# Side-chain replacements in a minibinder for a RES domain protein

The target is a RES domain-containing protein from Flavobacteriaceae.

Target sequence: MKVYRITTAKYAKELIASGAPNRWNEENQYVVYAAESRALAVLEMVAHRSAKMRKDDFKILTIHLPEAKKFMEEIPEHGLPPNWRTVKAYDQLQRLGSQWYRTKSKLALRIPSVLVDGEYNYMVNTVHPDFTEHVRLESSEDFRWDPRLL

Starting binder: LDLEELVKGEAFEVKKNPDGTVSVKALFLLTENIDDAEYQEDIAYQAVDLIREELRKNYGVTDDSTVIHAEFKVKAPSGKIYRGQNNFYLKSQQ

Modelled complex:
């Protein structure tokens, strides 16, 4: 399957995780986030509002993930607390993501998007034994921001 | 802030594994204190590039398909430690 990530052009040659905390991971958990579509990847970047959006050149990455169930764990939205979209739920979401990460149960985790109902993002554990063989950066294409999004 | 020289190598511990992979433990120094979380990505990529340089120059690791298992620390002047752990090929892939 294909998933999409927007990143600064200087980092577009590979998938390196910084260990920065996010909604679904704690600090020092080496994961990469990608969206199920290019449009969702754009929305996630706009919502992030990085100062780099005005300074850096960007590329959109097409990433290959293996589709077999042995590589993919899923978190269904219906199993989440009602407030899961709010910052108050971050510790609950980080516990779910951390359990997947620390156990190395599956290479990837399919998570609901907070931005678009019924759409999904993917987390990839870059320290999972299956990462280097089964996760590929398929392409890196120039991405230009519409000025109205800046 | 000079993003190209944020991270400098301090110490490297290199092990060539029987399966053909290479394990690295590295210590880097951060040239100045950083308060912005978005620079954590810059730190990680610079550390990875420095590990590749060190392996090529000083450890005879030259096969582009070699898998590197890297763990590293980047110490800021303040004493703050940024940790990294990544698996990557000796040559970046597009």
């Amino acid at each position: 399957m294909k998933v999409y990530r927007i990143t600064t052009a200087k980092y577009a040659k590979e998938l390196i995780a910084s260990g920065a905390p996010n909604r679904w991971n704690e600090e020092n958990q080496y994961v990469v986030y990608a969206a199920e579509s290019r449009a969702l990847a754009v929305l996630e970047m706009v919502a992030h509002r990085s100062a780099k959006m005005r300074k850096d050149d960007f590329k959109i990455l097409t990433i290959h993930l293996p589709e077999a169930k042995k590589f993919m764990e899923e978190i269904p939205e219906h199993g989440l607390p009602p407030n899961w979209r709010t910052v108050k739920a971050y510790d609950q979401l980080q516990r779910l993501g951390s359990q997947w990460y620390r156990t190395k149960s599956k290479l990837a985790l399919r998570i609901p998007s907070v931005l678009v109902d019924g759409e999904y993002n993917y987390m990839v554990n870059t320290v999972h034994p299956d990462f280097t063989e089964h996760v590929r950066l398929e392409s890196s294409e120039d991405f230009r921001w519409d000025p109205r999004l800046l | 802030l000079d993003l190209e020289e944020l991270v400098k190598g301090e110490a490297f511990e290199v092990k060539k594994n029987p399966d053909g992979t290479v394990s690295v433990k590295a210590l880097f120094l951060l040239t100045e204190n950083i308060d912005d979380a978005e620079y954590q990505e810059d730190i990680a990529y610079q550390a990875v590039d420095l590990i590749r340089e060190e392996l090529r120059k000083n450890y005879g690791v030259t096969d582009d398909s070699t898998v590197i298992h890297a763990e590293f620390k980047v110490k800021a002047p303040s004493g703050k430690i940024y940790r990294g752990q990544n698996n990557f090929y000796l040559k970046s892939q597009q």

None of these binders has been made or tested; all structures and binding effects are computed predictions.

## Round 1: E41F

Given E41F, the model would expect essentially unaltered binding. E41, on the binder's first helix, forms a salt bridge with target R5 and rests against target Y11. Phenylalanine gives up the bridge, keeps Y11 and reaches target S18. Either the added packing offsets the loss or the bridge contributes little. The starting design remains the parent, the best so far.

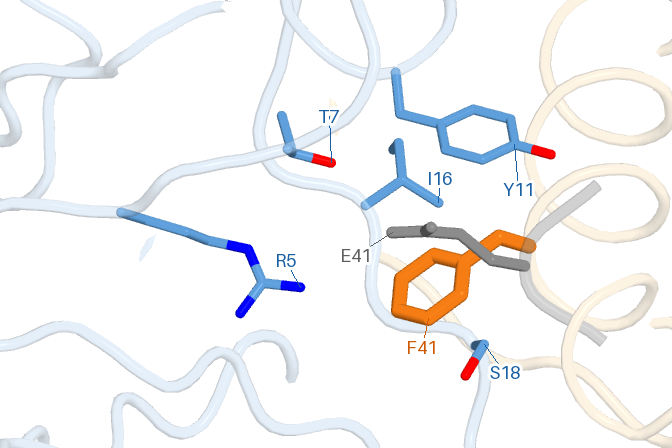
E41F near target R5, Y11 and S18, with the old side chain gray, the new one orange and the target's residues blue. In every panel, a dashed line is a polar contact in that particular model; the description keeps to bonds found in a majority of the models.

## Round 2: E41N

In the computational screen, E41N is predicted to leave binding about the same. Asparagine also loses the bridge to target R5, while touching Y11 and hydrogen-bonding to S18. Acidic, aromatic and small polar side chains fare alike, suggesting a tolerant position. The parent is unchanged.

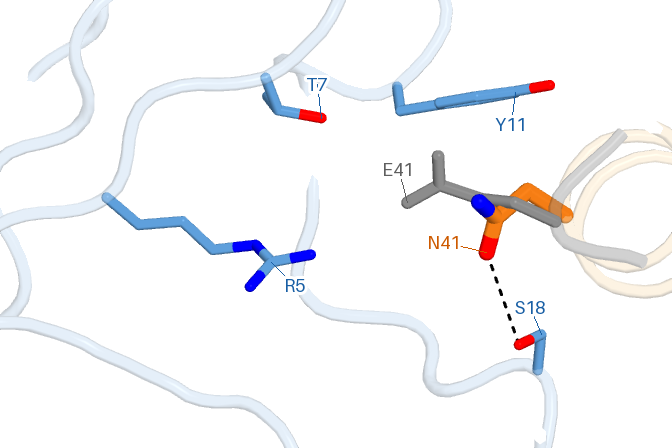
E41N near target R5, Y11 and S18.

## Round 3: D42E and Y45H

Predicted binding with D42E and Y45H holds. On the same helix, E42 keeps aspartate's salt bridge to target K10 and hydrogen bond to Y11, but loses the bridge to K52. H45 still lies against target Y11 and I16, without tyrosine's contact with E14 or its hydrogen bonds to the target backbone. Those lost contacts may be dispensable, although the two replacements could be offsetting each other. Neither is kept.

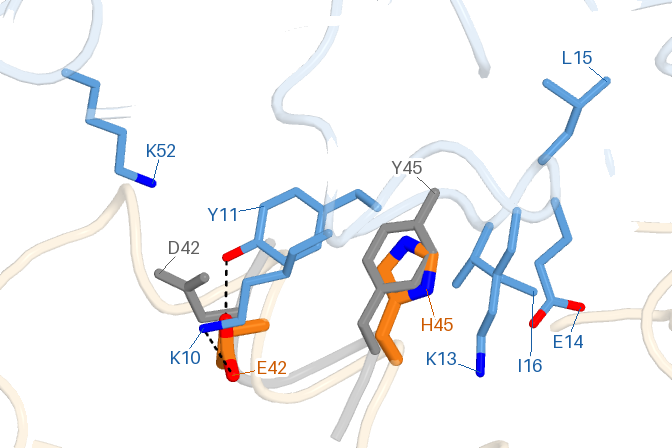
D42E and Y45H near target K10, Y11, E14, I16 and K52.

## Round 4: Y45M

Relative to the parent, Y45M weakens the predicted association and is discarded. Methionine touches target Y11, K13, E14 and I16 but makes none of tyrosine's hydrogen bonds to the backbone. Histidine lacks them too, so their loss may not be the whole explanation. A flat, rigid ring plausibly fits here better than a flexible chain.

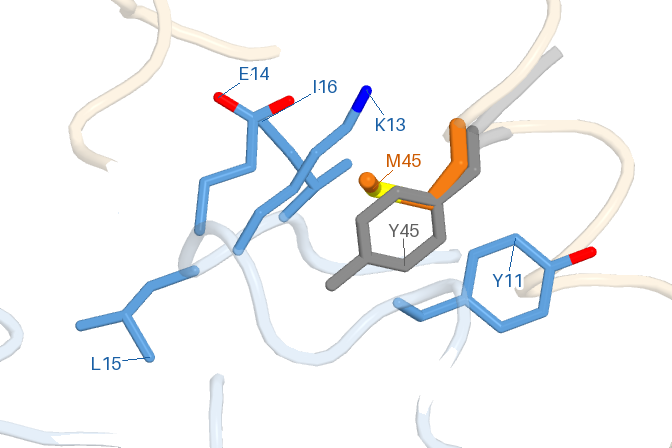
Y45M near target Y11, K13, E14 and I16.

## Round 5: D42N

Given D42N, the model would expect diminished binding, so the parent stands. Asparagine is close to aspartate in size but uncharged. It still touches target Y11, yet loses the hydrogen bond to it and the salt bridges to K10 and K52. Since glutamate retains the K10 and Y11 interactions in round 3, a carboxylate reaching those residues probably matters most.

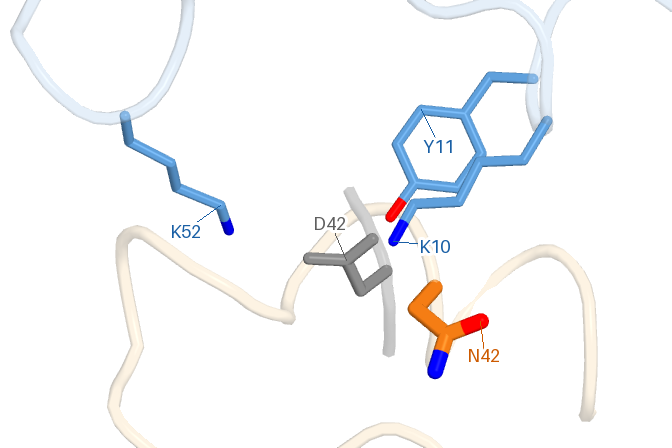
D42N near target K10, Y11 and K52.

## Round 6: S92P

The screen predicts that S92P strengthens binding. In the loop at the binder's C-terminus, proline sits against target K13 and E14 just as serine does, while binder Q94 gains a hydrogen bond to the backbone of target L137. Proline restricts backbone rotation and may hold this tail in a shape that suits the target. This design becomes the parent.

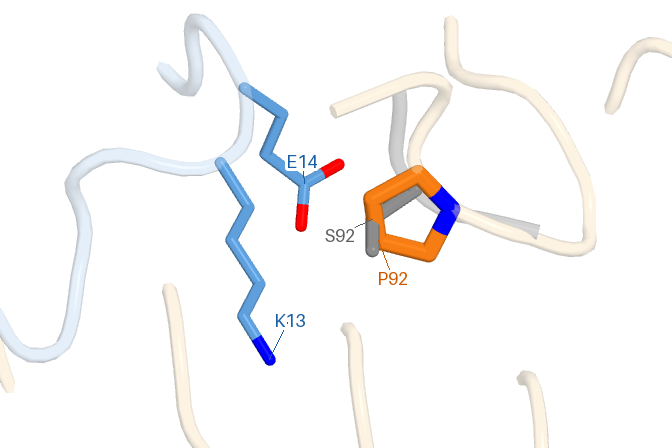
S92P beside target K13 and E14.

## Round 7: Q40M and Y45H

Predicted binding with Q40M and Y45H improves. On the first helix, Q40 touches target A20 and hydrogen-bonds to the backbone of S18; methionine instead lays its nonpolar chain against both. H45 again keeps target Y11 and I16 while giving up tyrosine's hydrogen bonds, and binder E41 loses its bridge to target R5. Better packing at position 40 is a plausible cause, but neither replacement is tried alone. Both are carried forward.

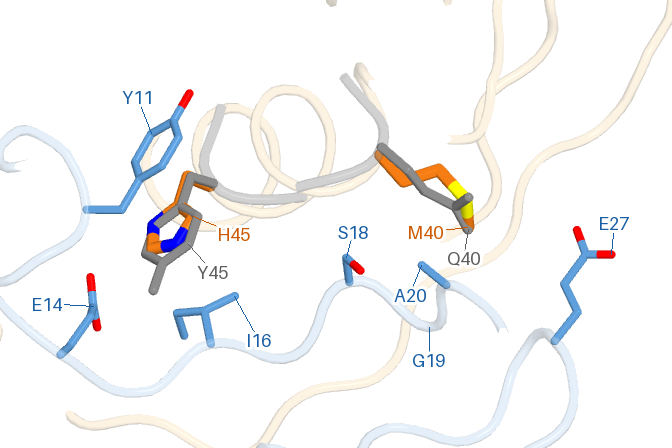
Q40M and Y45H near target Y11, I16, S18 and A20.

## Round 8: M40S

Relative to the new parent, M40S weakens the modelled association. Serine only grazes target S18 and A20, which methionine covers, and binder N87, F88 and P92 also lose contacts. Position 40 appears to need enough length to reach this patch, so M40 stays.

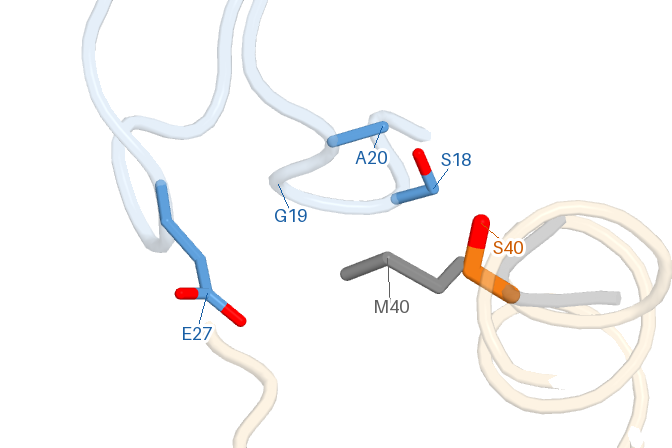
M40S near target S18, G19 and A20.

## Round 9: R83K and N86Q

Given R83K and N86Q, the model would expect diminished binding. Both lie on the binder's fourth strand. Like arginine, K83 touches target N28 and hydrogen-bonds through its backbone to Y30. Q86 keeps asparagine's contacts with target I16 and A17 and adds hydrogen bonds to T126 and the L15 backbone.

Elsewhere, binder N87 rearranges its contacts, M40 leaves target S18 and D42 loses target K52. New hydrogen bonds evidently do not guarantee a better prediction, and the pair is discarded.

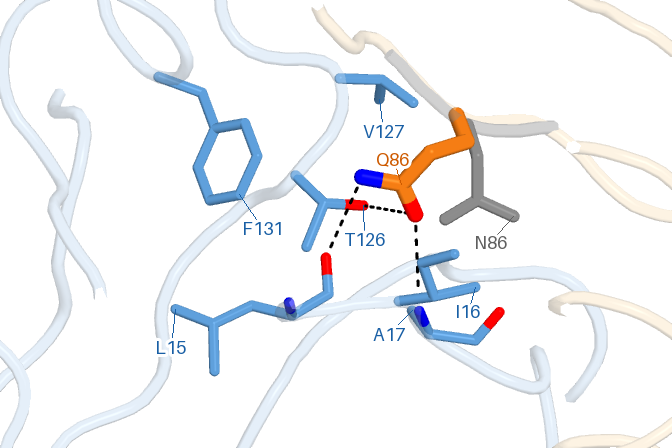
N86Q near target L15, I16, A17 and T126.

## Round 10: P92F

In the screen, P92F is predicted to weaken binding. Phenylalanine meets the same target residues, K13 and E14, while binder F88 loses target I16 and D42 loses target K52. A larger hydrophobic surface seems to be no substitute for proline's hold on the backbone. P92 is retained.

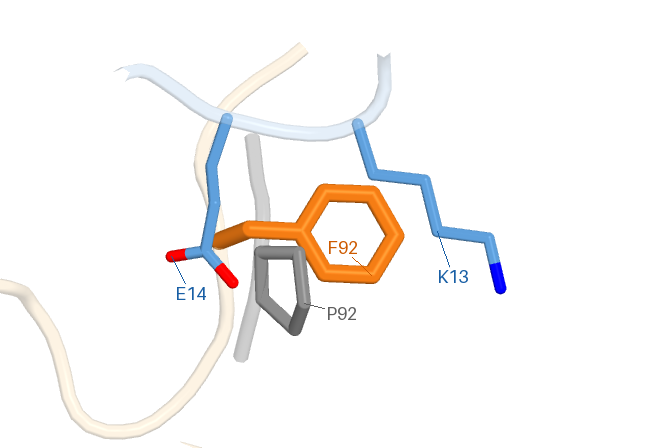
P92F beside target K13 and E14.

## Round 11: R83K

Predicted binding with R83K alone holds, and the parent keeps arginine. The contacts with target N28 and Y30 persist, as is reasonable for a similarly long side chain and a hydrogen bond made by the backbone. This points to N86Q as the likely cause of the decline in round 9, perhaps because its extra length unsettles the strand's fit.

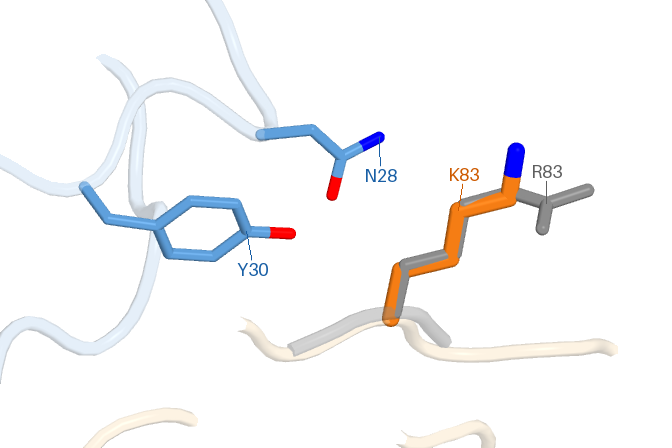
R83K beside target N28 and Y30.

## Round 12: S78N

Relative to the parent, S78N strengthens the predicted association. Position 78 lies in a binder loop where neither serine nor asparagine makes lasting contact with the target, so the contacts do not explain the gain. An effect on the loop's own shape is possible. This design becomes the parent.

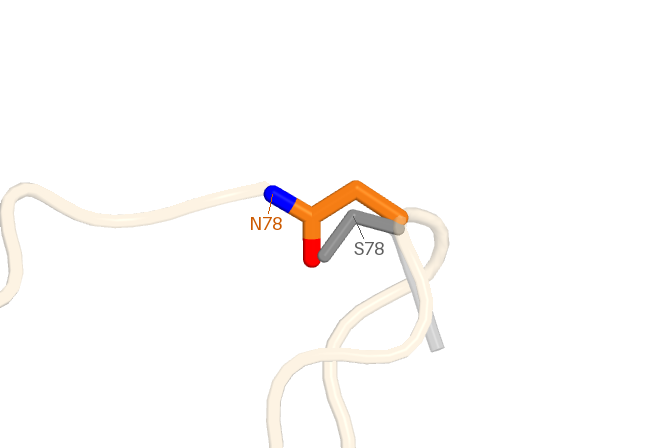
S78N, with no target residue close enough to be drawn.

## Round 13: P92S

Given P92S, the model would expect greatly diminished binding. Restoring serine keeps the contact with target K13 but loses E14, and binder F88 comes away from target I16. A new salt bridge from binder D49 to target K13 does not make up the difference. The result again suggests that the tail benefits from rigidity, and proline stays.

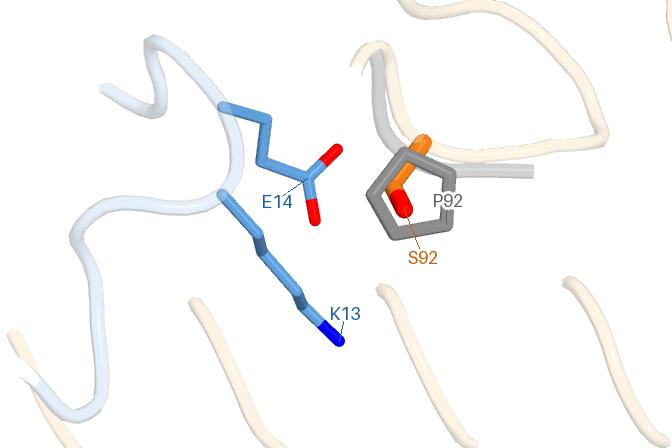
P92S beside target K13 and E14.

## Round 14: Q94R

The screen predicts that Q94R weakens binding sharply. The binder's terminal glutamine rests against target K13, L137 and S140 and hydrogen-bonds to the backbones of K13 and L137. Arginine merely brushes target R136 and L137, and binder Q93 also loses its hydrogen bond to L137. A longer, positively charged side chain may be hard to accommodate near target K13 and R136. The replacement is discarded.

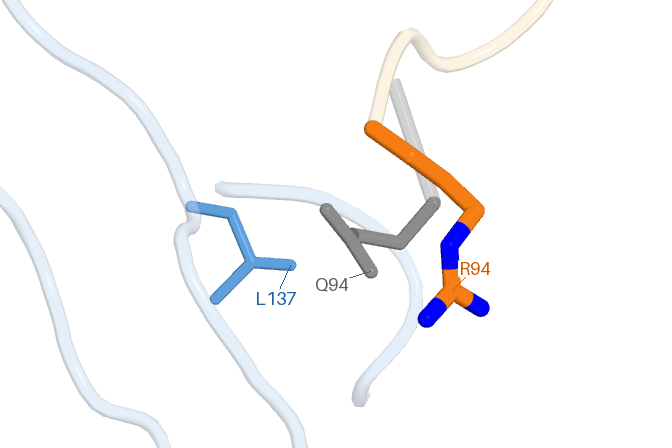
Q94R near target L137, with the old binder laid onto the new pose.

## Round 15: M40A and P92S

Predicted binding with M40A and P92S worsens greatly. A40 loses target A20 and scarcely reaches S18, while S92 only skims target K13 and E14. Binder Q94 also loses its hydrogen bond to target L137. P92S alone already causes a large decline, so alanine's share is unknown, although its poor reach resembles that of serine in round 8. Neither is kept.

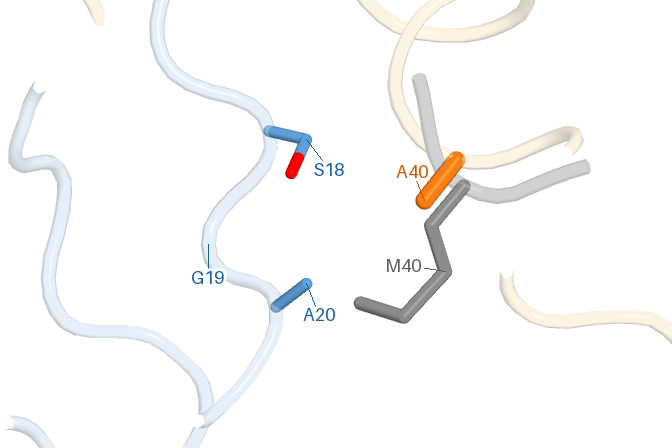
M40A near target S18, G19 and A20.

## What this target wants from a binder

The best design comes from round 12. It carries Q40M, Y45H, S78N and S92P, and has a confidently modelled interface with much better predicted binding than the starting design.

Final binder: LDLEELVKGEAFEVKKNPDGTVSVKALFLLTENIDDAEYMEDIAHQAVDLIREELRKNYGVTDDSTVIHAEFKVKAPNGKIYRGQNNFYLKPQQ

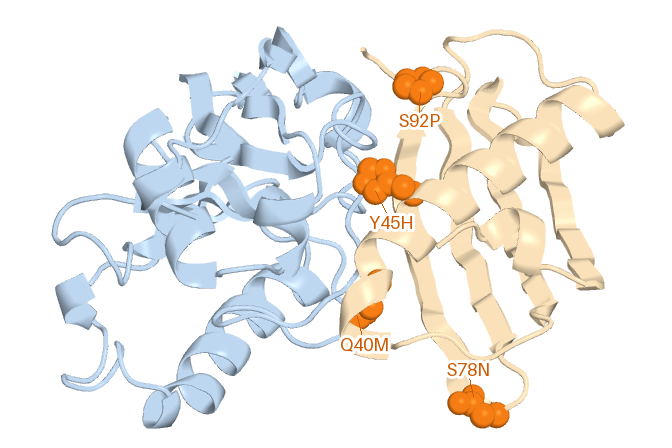
The final complex, with the target pale blue, the binder pale orange and the side chains that differ from the start shown as orange spheres.

On the binder's first helix, the predictions favor a long side chain such as methionine at 40 to cover target S18 and A20, an acid at 42 for target K10 and Y11, and a ring at 45 against target Y11 and I16. Position 41 is tolerant.

On the fourth strand, they accept arginine or lysine at 83 and appear to prefer asparagine at 86, beside target I16 and A17. Binder V48 and F88 also cover target I16, R52 pairs with target E14, and N87 and Y89 hydrogen-bond to the target backbone, but these positions are never varied.

In the tail, the predictions strongly favor proline at 92, against target K13 and E14, and glutamine over arginine at 94, beside target K13 and L137. Away from the interface, they prefer asparagine to serine at 78 for reasons that remain unclear.

They disfavor a short side chain at 40, removing the charge at 42, methionine at 45, giving up proline at 92, arginine at 94 and probably glutamine at 86.